The target is a thioesterase superfamily protein from Alphaproteobacteria: MTLDEANEVLRERFAPWIQDLRLAIEAIHDGRVRMRLPNSPHIARTGGMICGQALMATADTAMVFAVASRFGGFREMATVTQNTSFLRAARAGDLIAEIRILKAGRTLVFGEATMTVEGEDEPAAHATMTYAIAPAKA

The starting binder is a nanobody: QVQLVESGGGLVQPGGSLRLSCVDSRSILKEYDTNWYRQAPGKERELVAALMVNGDPYYADSVKGRFTISRDNAKNTVYLQMRDLKPEDTAVYYCNLYNIDRFKRLPWGQGTQVTVSS

Residues are numbered sequentially along each chain, not by an antibody scheme. The site centres on the target's strands, where Ala27, Ile28, His29 and Val33 lie among the charged Glu26, Arg32, Arg34, Glu98 and Arg100. The binder's CDR3 loop covers most of this surface, while its CDR2 and nearby framework meet a target helix carrying Leu3, Asp4 and Arg11.

All structures and effects on binding described here are computed predictions, not laboratory measurements. Each step alters the parent sequence, the best design so far, and swaps are carried forward only when the variant ranks higher.

The first step, Asp101Gly in CDR3, brings a large predicted loss. The aspartate hydrogen-bonds to target His29, whereas the glycine variant cannot be placed reliably on the target. Glycine both removes the side chain and loosens the backbone, and either effect could unsettle the loop.

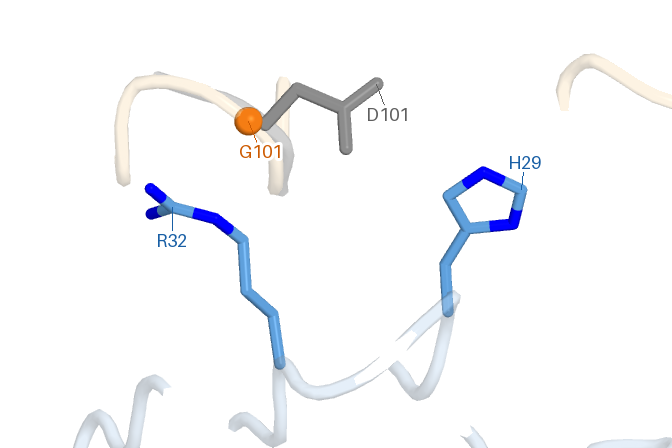
Asp101Gly beside target His29 and Arg32, with the old side chain in gray, the new residue in orange and target residues in blue. Only one of the repeated predictions is pictured each time, with dashes for its possible hydrogen bonds; a bond that most other predictions lack is treated as absent in the text.

Pro57Ile, in CDR2, ranks higher and enters the parent sequence. Neither residue keeps a steady hold on the target, so direct contacts do not explain the gain. Replacing the rigid proline may let the surrounding loop settle differently.

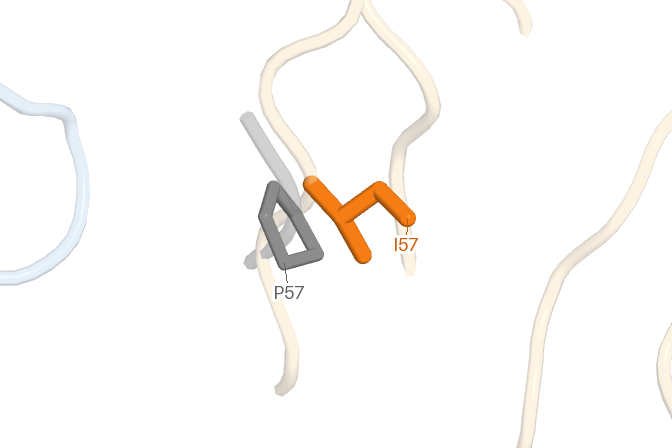
Pro57Ile, with no target residue near enough to be drawn.

Ile100Leu, in CDR3, is predicted to be very harmful. Isoleucine rests against target Ala27, His29, Arg32 and Val33. Leucine keeps these partners and adds Ile28, but the hydrogen bond from binder Asp101 to target His29 disappears. Moving the branch point of the side chain may shift its neighbour unfavorably in this version of the loop.

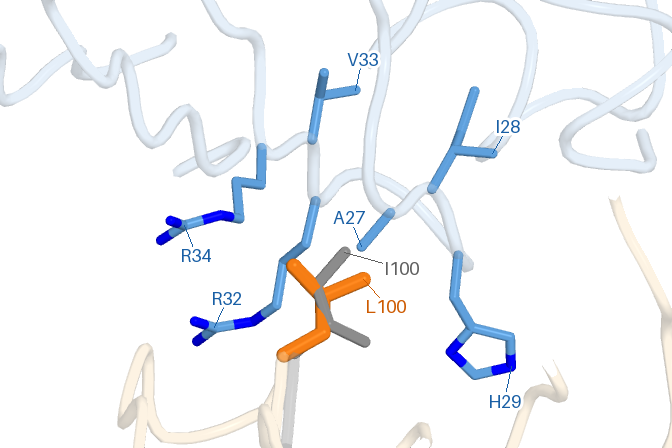
Ile100Leu against target Ala27, Ile28, His29, Arg32 and Val33.

At the same position, Ile100Val ranks far lower. The isoleucine's fit against the strands gives way to an uncertain binding mode. Valine has the same branching but one carbon fewer, which suggests that reach matters here.

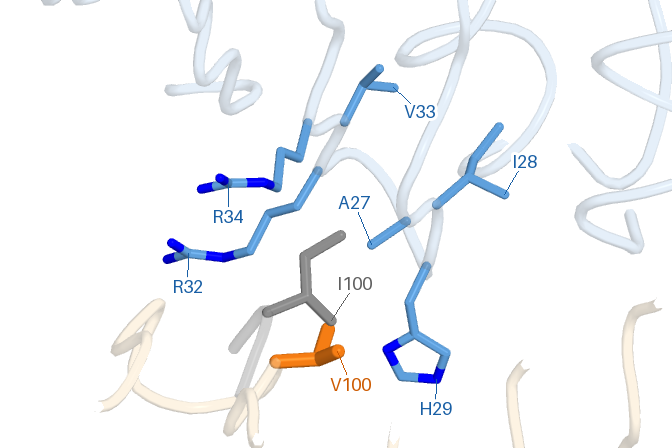
Ile100Val laid onto the parent's pose, near target Ala27, His29, Arg32 and Val33.

A large predicted loss follows Tyr58Asn in CDR2. Tyrosine lies against Leu3 and Asp4 of the target helix, while asparagine reaches only Leu3. Elsewhere, binder Glu44 loses its salt bridge to target Arg22 and approaches the like-charged Asp94, and binder Lys64 comes near target Arg11. The ring may therefore help to set the angle of the whole nanobody.

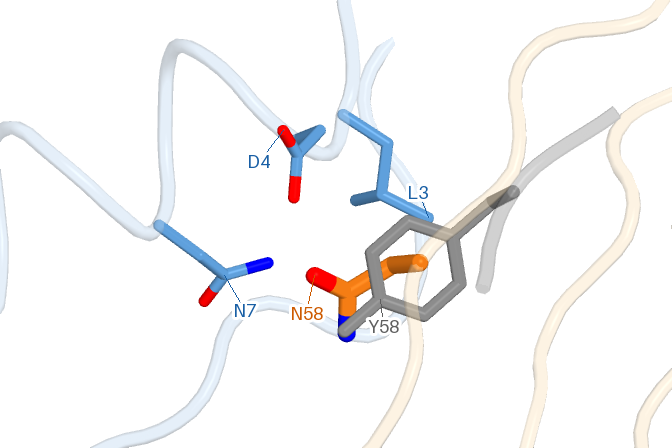
Tyr58Asn beside target Leu3, Asp4 and Asn7.

With Phe103Lys in CDR3, the design ranks far lower. Phenylalanine nestles among target Arg32, Glu98, Ile99 and Arg100, and the lysine variant finds no dependable position. An aromatic ring can lie along arginine side chains, whereas lysine gives up that flat surface and brings a charge they would probably repel.

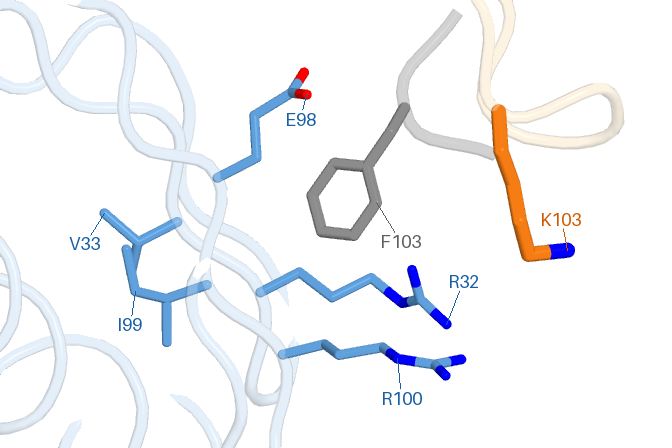
Phe103Lys overlaid on the parent's pose, among target Arg32, Glu98, Ile99 and Arg100.

Lys30Ser, in CDR1, leaves the ranking essentially unchanged. Neither side chain makes lasting contact with the target, consistent with a position outside the interface. The parent sequence keeps its lysine.

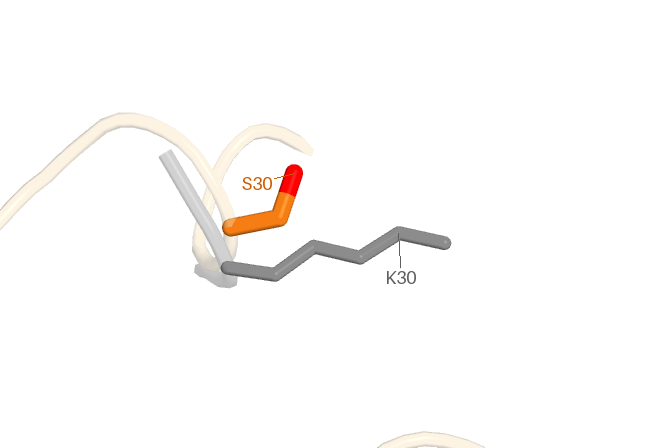
Lys30Ser, with no target residue within drawing distance.

The next step combines Tyr58Trp, Ile100Val and Phe103Leu, and is predicted to be very harmful. The original residues span the target's helix and strands, and without them no convincing complex emerges. Ile100Val is damaging alone and could be sufficient cause, but the three contributions cannot be separated.

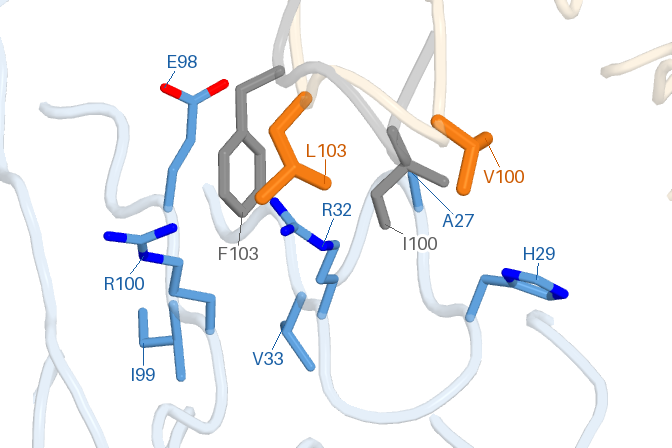
Ile100Val and Phe103Leu laid onto the parent's pose, near target Ala27, His29, Arg32, Glu98 and Arg100.

Ile100Arg ranks far below the parent sequence. The compact hydrocarbon that sits against target Ala27 and Val33 becomes a long cation, and the binder's placement becomes doubtful. Both bulk and the nearness of target Arg32 and Arg34 are plausible causes.

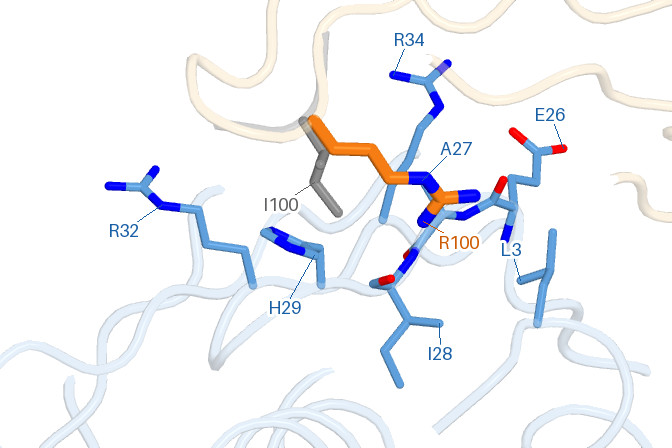
Ile100Arg overlaid on the parent's pose, near target Glu26, Ala27, His29, Arg32 and Arg34.

Tyr98Trp, in CDR3, gives a large predicted loss. Tyrosine leans on target Ala27 and Arg34 and hydrogen-bonds to Glu98, while the tryptophan variant has no well-defined docking. Aromatic character alone seems insufficient, perhaps because the indole is wider and lacks the hydroxyl.

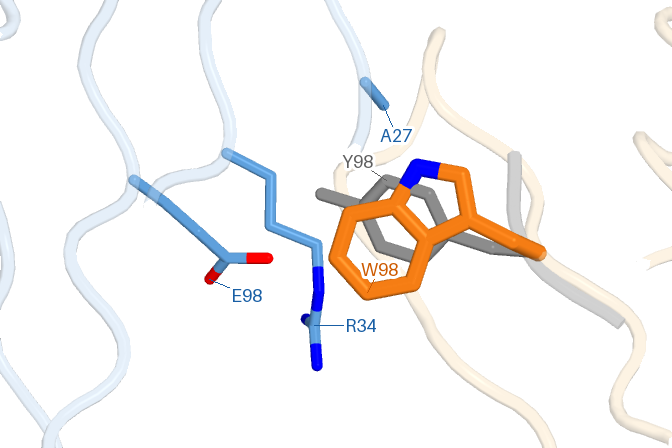
Tyr98Trp laid onto the parent's pose, with target Ala27, Arg34 and Glu98.

Made together, Tyr58Leu, Tyr98Gln and Phe103Lys rank far lower. They strip one aromatic ring from the target helix and two from the strands, leaving no trustworthy arrangement of the chains. Phe103Lys has a similar effect alone, so this step says little about the other two swaps.

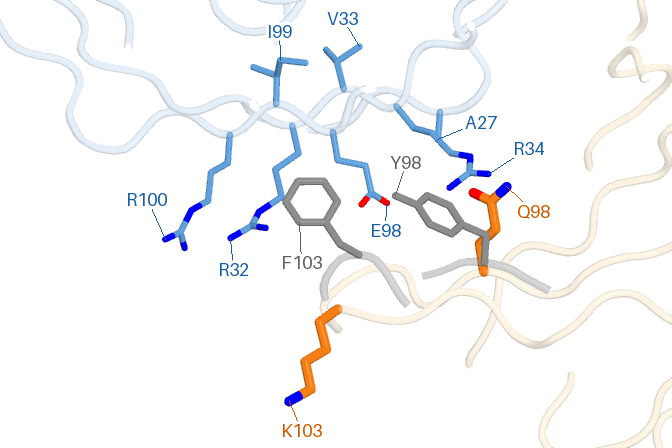
Phe103Lys and Tyr98Gln overlaid on the parent's pose, near target Ala27, Arg32, Arg34, Glu98 and Arg100.

Arg105Ser, in CDR3, is predicted to be helpful and joins Pro57Ile in the parent sequence. The binder's arginine holds a positive charge close to target Arg34, whereas the small, neutral serine only grazes it. Relief of repulsion is the likely reason for the gain. The hydrogen bond between binder Asp101 and target His29 is also lost here, so that bond appears dispensable and may not explain the earlier losses.

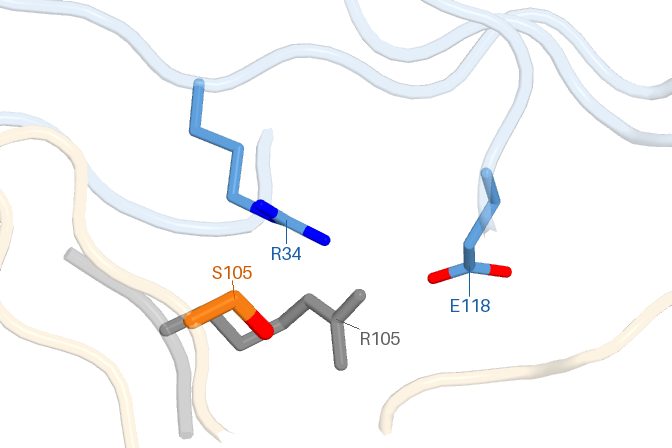
Arg105Ser beside target Arg34 and Glu118.

Phe103Leu on its own ranks far lower. In the current parent sequence the ring contacts target Arg32, Glu98 and Arg100, and with leucine the complex is no longer predicted with confidence. Since a neutral hydrocarbon fares badly, as lysine does, the position probably depends on the ring's size and flat face.

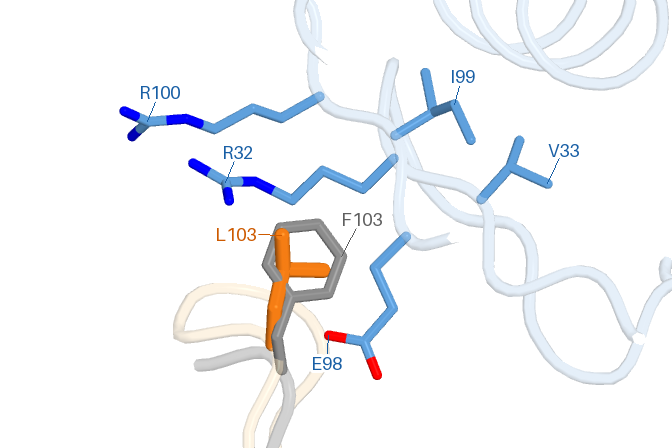
Phe103Leu among target Arg32, Glu98, Ile99 and Arg100.

The swap Tyr98Asn is predicted to be very harmful. Where tyrosine touches target Ala27, Arg34 and Glu98, asparagine yields no settled binding mode. It can form hydrogen bonds but is presumably too short to span these partners. Taken with the tryptophan result, this points to a need for tyrosine's particular shape and polar tip.

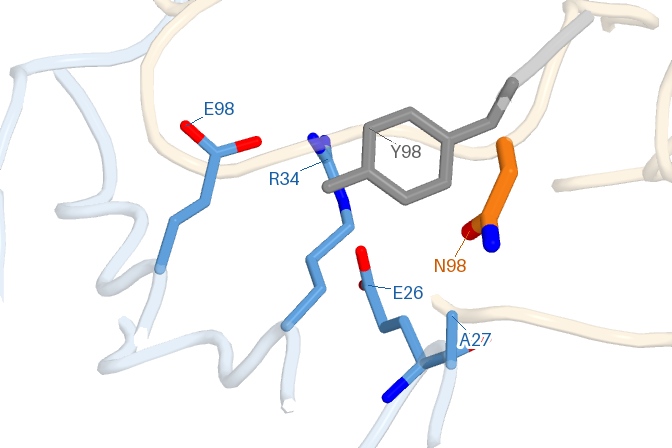
Tyr98Asn laid onto the parent's pose, near target Glu26, Ala27, Arg34 and Glu98.

Thr34Ser in CDR1, together with Ile100Leu and Asp101Glu in CDR3, produces a predicted gain, and all three pass into the parent sequence. Binder position 34 has no stable target contact before or after. Leu100 retains the isoleucine's current partners, target Ala27, Ile28, His29 and Arg32, and adds Val33. Glu101 keeps the backbone hydrogen bond that Asp101 now makes to target Arg32.

Ile100Leu alone gives a large predicted loss in the earlier background, so its effect appears to depend on its surroundings. Either companion swap, or the Ser105 acquired in between, might accommodate it. No single swap can be credited.

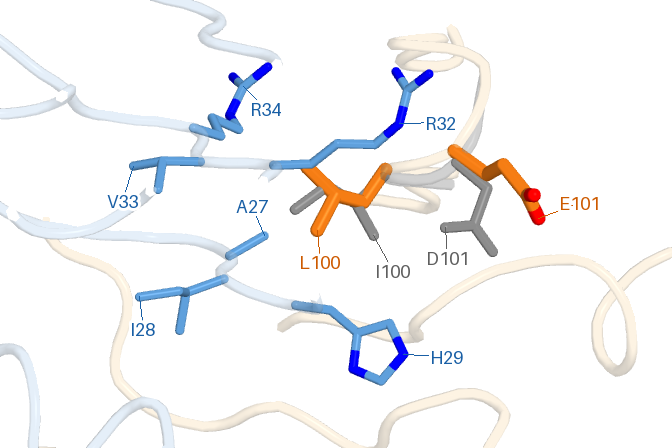
Ile100Leu and Asp101Glu against target Ala27, Ile28, His29, Arg32 and Val33.

Tyr58Ala ranks lower. Like asparagine, alanine keeps the contact with target Leu3 and loses the one with Asp4. A close approach of like charges between binder Asp61 and target Asp4 also vanishes, but this apparently does not make up for the missing ring.

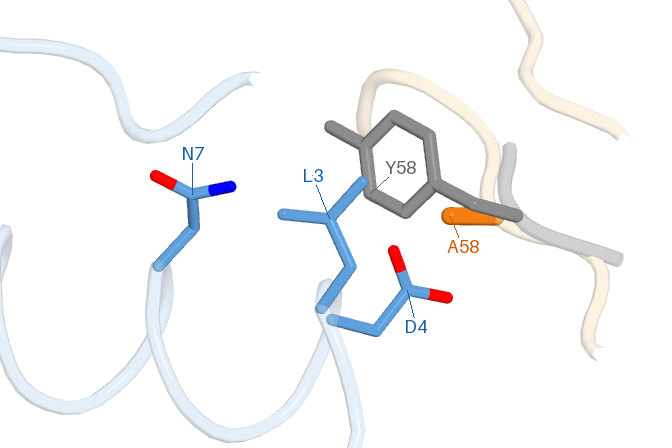
Tyr58Ala beside target Leu3, Asp4 and Asn7.

The best design overall carries Thr34Ser, Pro57Ile, Ile100Leu, Asp101Glu and Arg105Ser. It ranks far higher than the starting nanobody, and its interface is predicted with confidence.

Its sequence is: QVQLVESGGGLVQPGGSLRLSCVDSRSILKEYDSNWYRQAPGKERELVAALMVNGDIYYADSVKGRFTISRDNAKNTVYLQMRDLKPEDTAVYYCNLYNLERFKSLPWGQGTQVTVSS

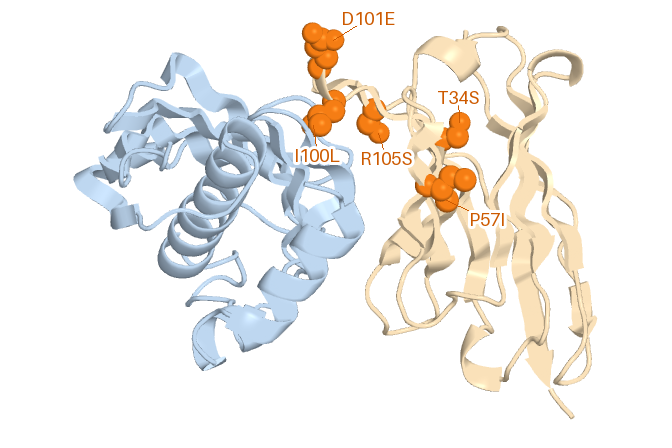
The whole final complex, with the target in pale blue, the binder in pale orange and side chains that differ from the start as orange spheres.

Against this target, the predictions favor a closely fitted CDR3 on the strands. Binder position 98 prefers tyrosine, which lies on target Ala27 and Arg34 and bonds to Glu98. Position 103 prefers phenylalanine, set against target Arg32 and Arg100. Position 100 suits an aliphatic side chain the size of isoleucine or leucine, with leucine favored only in the company of binder Ser34, Glu101 and Ser105 among the variants tried. On the helix, binder Tyr58 covers target Leu3 and Asp4 better than the smaller replacements do.

The modelled framework adds polar contacts that no swap tests directly: binder Tyr37 with target Glu26, and salt bridges from binder Glu44, Asp61 and Lys64 to target Arg22, Arg11 and Asp4, respectively. Away from direct contact, isoleucine is favored over proline at binder position 57. The predictions argue against replacing the rings at binder positions 58, 98 and 103, shortening position 100 or putting glycine at 101. They also disfavor positive charge at 100, 103 and 105, which face the target's arginines, and at 105 they prefer a small, neutral serine.